The target is a Ser/Thr phosphatase family protein from Leptotrichia wadei.

Target sequence: MEDDGKMGLNIRKIKEDDYQKIFVLTDIHGRFDLFEKLIEKIDLKKEDLLLILGDSCDRGKFSFELYNWYEEMIQKGYNIIHLMGNHENMLFESINDENSRLNWLYNGGNVTVKSFLNIKQKKKTIDEYWKNNKFYEEKWLFNFIEKMPHIVESENHLFVHAGIDFSKNLEDQEIKYLLWTRDDWYKKIIQEKSYIMVIPHKKILALKIIV

Starting minibinder: MSEEEKDRKLEEKVEEAKEEVAEAHRQGKNATVLVMQDEDGDLMTLPQRSPLTEEQLERIRRSDLDRVRIIRLDGDGKVVVEEDPDPDDPESLN

Predicted structure:
Amino acid sequence: MEDDGKMGLNIRKIKEDDYQKIFVLTDIHGRFDLFEKLIEKIDLKKEDLLLILGDSCDRGKFSFELYNWYEEMIQKGYNIIHLMGNHENMLFESINDENSRLNWLYNGGNVTVKSFLNIKQKKKTIDEYWKNNKFYEEKWLFNFIEKMPHIVESENHLFVHAGIDFSKNLEDQEIKYLLWTRDDWYKKIIQEKSYIMVIPHKKILALKIIV
Amino acid sequence: MSEEEKDRKLEEKVEEAKEEVAEAHRQGKNATVLVMQDEDGDLMTLPQRSPLTEEQLERIRRSDLDRVRIIRLDGDGKVVVEEDPDPDDPESLN
């Protein structure tokens, strides 16, 4: 089996009518504490879809808890789709490349690693955990990330983390552009289709509901 | 963790990294080791085969990591420890 660690473009199609409600969140960044309060209020049902537009890890202290929650709820039969964000991509790329590891760490990856160590209840320091590649033994995490779509397409919306290059067909999109673009005209189109932040109290996660 | 304890732990880890670089040199290998300490005092080390670029160094200085030490060989084959010097901020006093 040949696997050079590169991902192909992953486009997932959905039908909005398959779901009673579609809840759209993004950029949780390890804030399971805030996520938990929000998810309690929306009372997610198995007939709904929870759509995460990427960036669940890094910076916030509870990245382990957040990814673990996704896995547990999926196992219970809930419909959760998590798109690739630039931070998940940095985490995945850090598997095999020293520069990618450095790049991830100074973007908050150290806090993600800490969140995994804190649950393991071992006498190891974070450095021992990190140097011995124990973090990279979390196969369930890397399998979850590898399966993340870069684009979710419905009959009415395109969902992406950062933006779409409208000069190209959907099948010809470059993953780096989808995850990292800062082009404003593309951002306007994406916000009209897919995700709007709700910001009471300055720190609340964005939620969009599609009925 | 007190600043005194953070300093002691950082010094201990730097000494470990120095021996790691010295051992690599004895084996005919190049080695650079970064030792990074966050604001909680937690330490992580990261080996690098190549020297860091100025862009990488600037990103490290602006990260949430409190302190960085770079352990490498100099041109004479001696182990040196570099810390991020406090260069003049372009927007500070000239």
């Amino acid at each position: 089996m040949e696997d050079d660690g590169k991902m192909g473009l992953n486009i997932r199609k959905i039908k909005e009518d398959d779901y009673q409600k579609i809840f759209v969140l993004t950029d949780i960044h390890g804030r399971f504490d805030l996520f938990e309060k929000l998810i309690e209020k929306i009372d997610l049902k198995k007939e709904d879809l929870l759509l995460i537009l990427g960036d669940s890890c890094d910076r916030g202290k509870f990245s382990f808890e957040l990814y673990n929650w996704y896995e547990e709820m999926i196992q219970k039969g809930y419909n959760i789709i998590h798109l690739m964000g630039n931070h998940e991509n940095m985490l995945f790329e850090s598997i095999n490349d020293e520069n990618s590891r450095l790049n991830w760490l100074y973007n908050g990856g150290n806090v993600t690693v800490k969140s995994f160590l804190n649950i393991k209840q071992k006498k190891k320091t974070i450095d021992e955990y990190w140097k011995n590649n124990k973090f990279y033994e979390e196969k369930w995490l890397f399998n979850f990330i590898e399966k993340m779509p870069h684009i979710v397409e419905s009959e009415n919306h395109l969902f992406v983390h950062a933006g779409i290059d409208f000069s190209k067909n959907l099948e010809d999109q470059e993953i780096k552009y989808l995850l990292w673009t800062r082009d404003d005209w593309y951002k306007k189109i994406i916000q009209e289709k897919s995700y709007i932040m709700v910001i009471p109290h300055k720190k609340i996660l964005a939620l969009k509901i599609i009925v | 963790m007190s600043e005194e304890e953070k300093d002691r732990k950082l010094e201990e880890k730097v000494e470990e990294a120095k021996e790691e670089v010295a051992e690599a040199h004895r084996q005919g290998k190049n080695a650079t080791v970064l030792v990074m300490q966050d604001e909680d005092g937690d330490l992580m080390t990261l080996p690098q085969r190549s020297p860091l670029t100025e862009e990488q160094l600037e990103r490290i200085r602006r990260s949430d990591l409190d302190r960085v030490r770079i352990i490498r060989l100099d041109g004479d084959g001696k182990v040196v420890v570099e810390e991020d010097p406090d260069p003049d901020d372009p927007e500070s006093l000239n």

All structures and outcomes here come from computer predictions, with nothing measured in the lab.

The first trial makes the edit E11Q in the binder's first helix, where E11 has no lasting contact with the target. The modelled interaction is essentially unchanged, and the starting design remains the template for further edits. Q11 makes no lasting contact either, so this charge probably matters little.

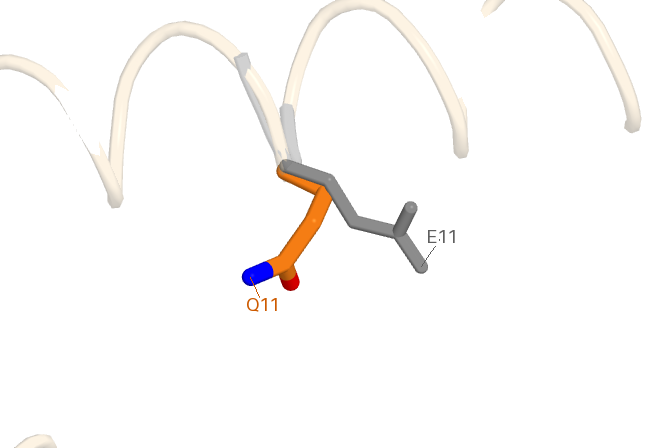
E11Q, with the old side chain in gray and the new one in orange; target residues, blue in these close-ups, are too distant to appear. Only one of the repeated predictions is pictured each time, with dashes for its possible hydrogen bonds; the description keeps to bonds found in a majority of the models.

Next come T45A and Q48F, on the binder's second strand. T45 hydrogen-bonds through its backbone to the target's D127 and W130, and its side chain also bonds to D127. Q48 rests against the target's E98. The variant ranks lower and is dropped. F48 reaches the target's L102 as well, but A45 keeps only the backbone bond to D127. Losing threonine's hydroxyl may be the cost, though either edit could be responsible.

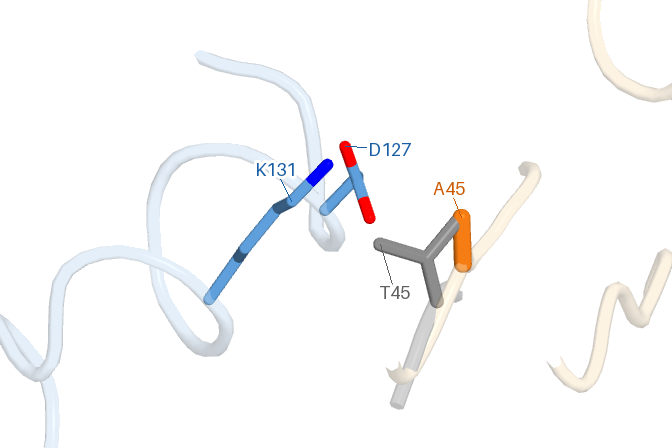
T45A beside the target's D127 and K131.

R59G removes a second-helix arginine that lies against the target's Y106. This design is predicted to bind more tightly and becomes the template. G59 only grazes Y106, and the binder's I60 loses touch with the target's L102, so the contacts do not explain the gain.

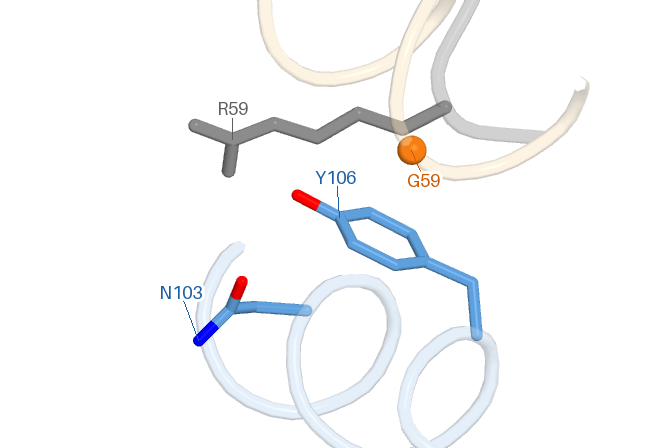
R59G with the target's N103 and Y106.

The next trial pairs L43I with I60L. L43, on the second strand, shares a backbone hydrogen bond with the target's D127, while I60 just brushes Y106. The modelled interaction gets stronger, and both edits join the template. I43 keeps the backbone bond, L60 settles against Y106, and the binder's M44 now reaches the target's V113. Leucine may fit the aromatic ring better, and isoleucine generally suits strands, but their contributions cannot be separated.

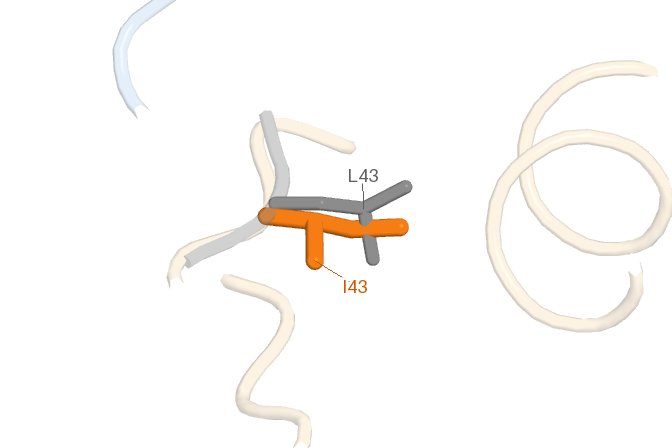
L43I, with no target residue near enough to draw.

Q48K and L65V change the glutamine resting on the target's E98 and a loop leucine that skims the target's N110. The pair ranks lower and is set aside. K48 forms a salt bridge with E98 and a hydrogen bond with the target's N99, but the binder's R49 loses its own bridge to E98, and V65 has no stable contact. The lysine may simply displace an existing charge partner.

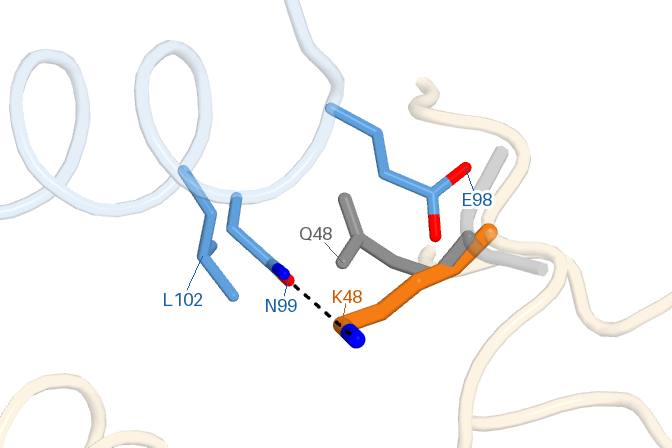
Q48K near the target's E98, N99 and L102.

M44H and T45R alter the middle of the second strand. M44 nestles among the target's L105, N110, V113, I126 and W130, and T45 bonds to D127 and W130. Predicted binding is weaker, so the template stays. H44 hydrogen-bonds to W130 but leaves L105 and V113, suggesting that a polar ring fills this largely greasy patch less well. R45 trades threonine's hydrogen bonds for a salt bridge to D127, and sits near the target's K131, which may repel it.

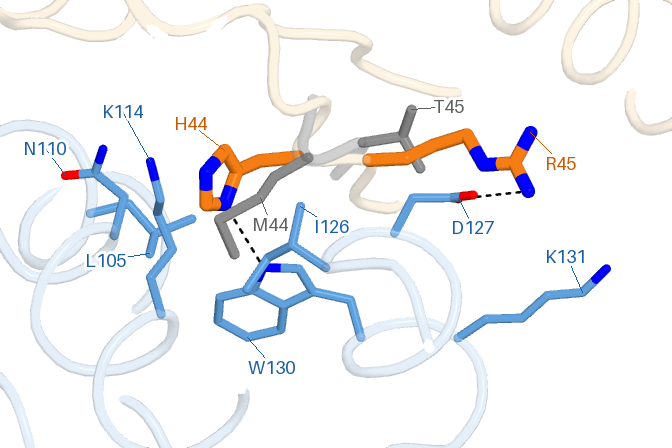
M44H and T45R among the target's L105, N110, K114, I126, D127, W130 and K131.

In I43Q with L60Y, the residues replaced are the isoleucine backbone-bonded to the target's D127 and the leucine against Y106. The result ranks far lower and is discarded. Q43 keeps the bond and Y60 still meets Y106, so the contacts say little about why. Tyrosine may be too bulky here, or glutamine may support the strand less well.

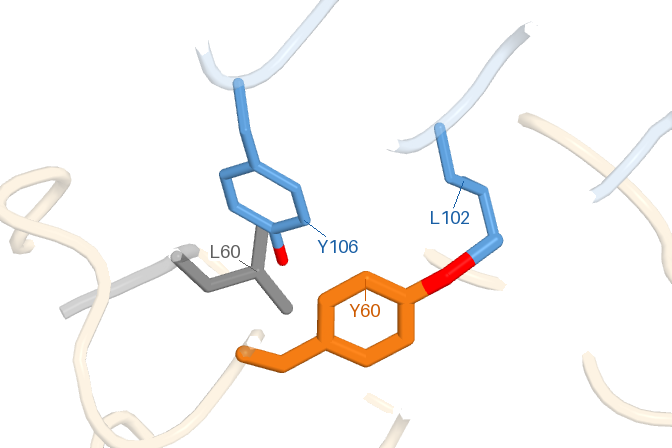
L60Y beside the target's L102 and Y106.

I43V shortens that same strand residue, while G59R restores arginine where glycine grazes the target's Y106. The modelled interaction weakens, and neither edit is kept. R59 leans on Y106 and hydrogen-bonds to the target's N103, but V43 lacks the backbone bond to D127, and the binder's M44 slips off V113. A looser strand could contribute, as could the arginine, whose removal helped earlier.

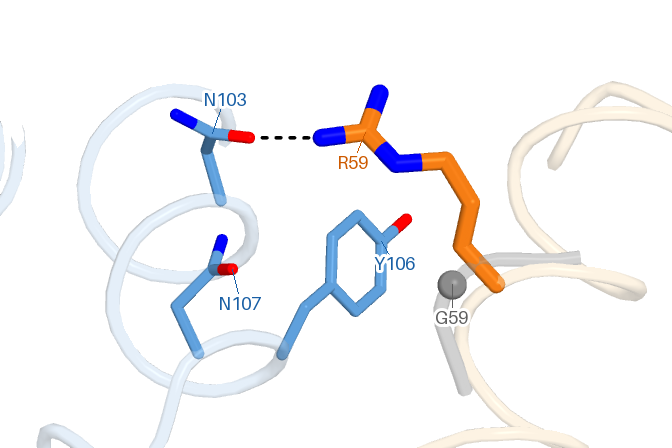
G59R with the target's N103, Y106 and N107.

D42Q and R49N neutralize charges at either end of the second strand. D42 forms a salt bridge with the target's K114 and touches I126, while R49 holds E98 by a salt bridge and a backbone hydrogen bond. This variant is predicted to bind more weakly and is left behind. Q42 retains only I126, and N49 hardly reaches E98. The lost charge pairing is the likely cause, though the share of each end is unknown.

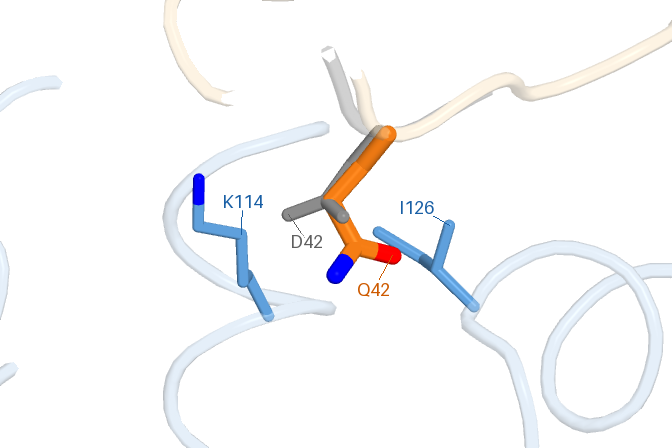
D42Q next to the target's K114 and I126.

T45D and Q48K replace the threonine bonded to the target's D127 and W130 and the glutamine against E98. The design falls far below the template, which stays. The prediction cannot place this binder with confidence, so there are no reliable new contacts to read. An aspartate facing D127 would plausibly be repelled, although K48 has also appeared in a lower-ranking design.

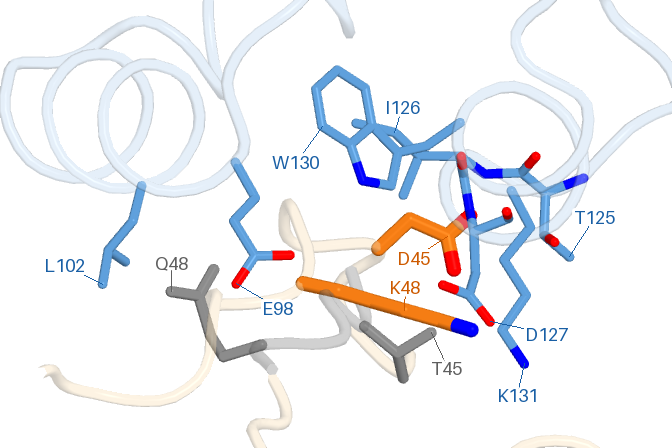
T45D and Q48K, laid onto the template's pose, near the target's E98, L102, D127, W130 and K131.

E20A trims a first-helix glutamate with no persistent target contact. The ranking holds about level, and the edit is not adopted. A20 also stays clear of the target, which suggests this side chain contributes little.

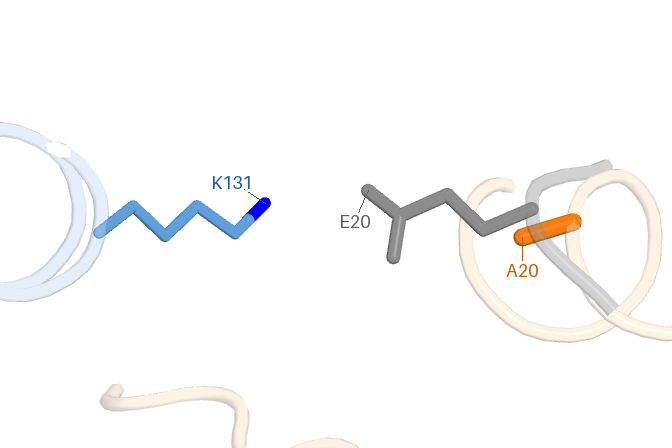
E20A with the target's K131.

Q56N and G59R both fall in the second helix. Q56 hydrogen-bonds to the target's N99 and touches L102, while G59 sits at the edge of Y106. The modelled interaction gets much weaker, leaving the template in place. N56 still touches L102 but loses the bond to N99, probably because it is shorter. R59 again engages N103 and Y106, and again those added contacts come without a better ranking.

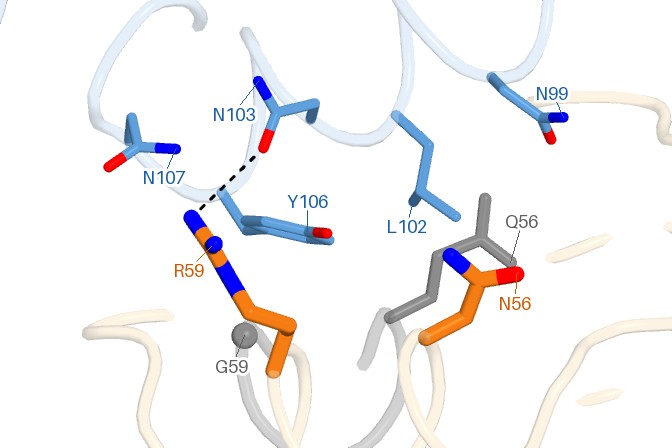
Q56N and G59R facing the target's N99, L102, N103, Y106 and N107.

L34D and L60F replace a first-strand leucine against the target's L102 and the helix leucine against Y106. Predicted binding drops sharply, and the pair is rejected. The binder shifts position: D34 hydrogen-bonds to Y106 and F60 lies against it, while the binder's Q56 loses both N99 and L102. A charge in place of a hydrophobic contact, a larger ring, or both may force the move.

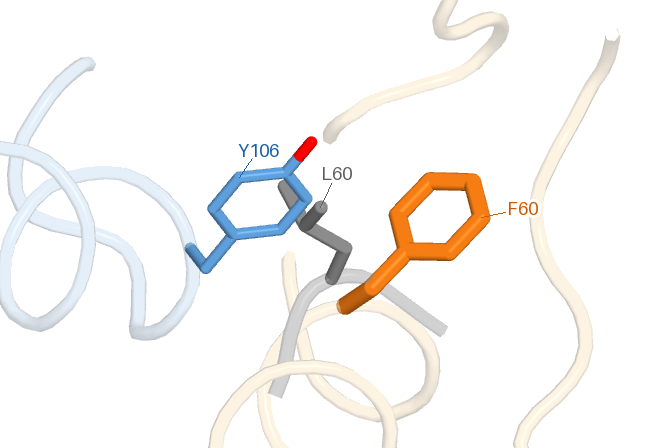
L60F beside the target's Y106, with the old binder laid onto the new pose.

K13N and L60W come next. K13, in the first helix, forms a salt bridge with the target's D127 while lying near K131, and L60 sits on Y106. This combination ranks much lower and goes no further. N13 scarcely reaches D127, whereas W60 still meets Y106. The lost bridge may matter, but every aromatic tried at position 60 has accompanied a large drop, hinting at limited room.

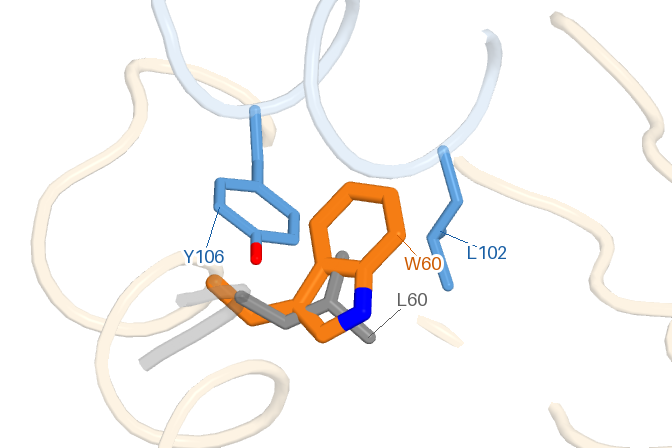
L60W with the target's L102 and Y106.

Q48M and S50T change the glutamine against the target's E98 and a loop serine that only skims it. The variant is predicted to bind more tightly and becomes the template. M48 stretches across the target's E98, N99 and L102, with the binder's R49 keeping its salt bridge, while T50 just brushes N99. Flexible, uncharged methionine may cover this surface without competing for E98, although it is never tested alone.

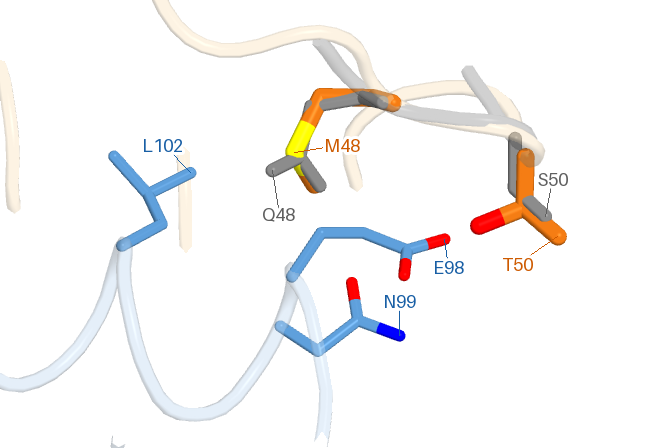
Q48M and S50T beside the target's E98, N99 and L102.

T50H swaps out the threonine that brushes the target's N99. The modelled interaction stays about the same, so T50 remains. H50 makes no lasting contact, suggesting that this position adds little directly.

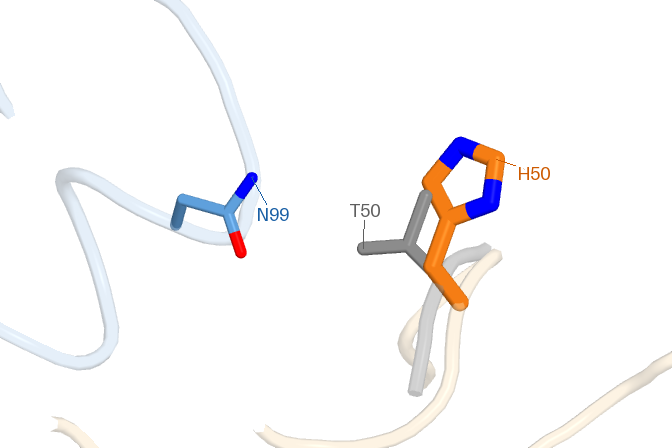
T50H near the target's N99.

The best design overall carries L43I, Q48M, S50T, R59G and I60L. It ranks far above the start, and its interface is predicted with confidence.

Final sequence: MSEEEKDRKLEEKVEEAKEEVAEAHRQGKNATVLVMQDEDGDIMTLPMRTPLTEEQLEGLRRSDLDRVRIIRLDGDGKVVVEEDPDPDDPESLN

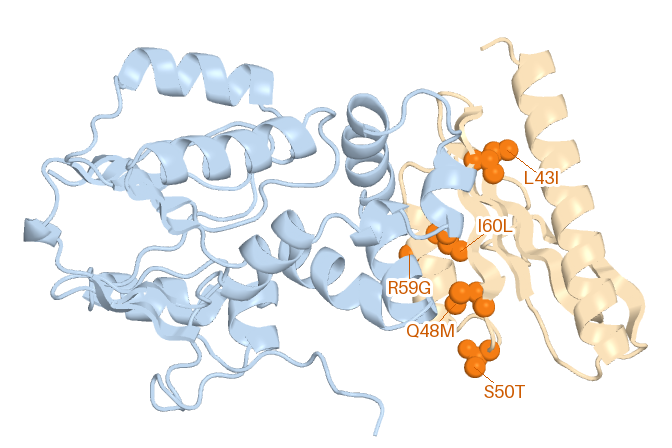
The final complex, with the target in pale blue, the binder in pale orange and the side chains changed from the start as orange spheres.

The predictions favor a binder that lays its second strand across the target's helices. Position 44 appears to want a flexible hydrophobic side chain for the patch around the target's L105, V113, I126 and W130, and position 45 a threonine to bond with D127, with isoleucine at 43. The binder's L34, L46, M48 and L60 cover the target's L102, L60 also meets Y106, and Q56 has the length to reach N99. Around these sit complementary charges: the binder's D38, D40 and D42 for the target's K114, K13 for D127, and R49 for E98.

The same predictions favor glycine over arginine at binder position 59. They also argue against aromatics at 60, a charge at 34 or 45, lysine at 48, and shorter or neutralized replacements for the polar anchors, though all of this evidence comes from paired edits. Positions 11, 20 and 50 look tolerant of change.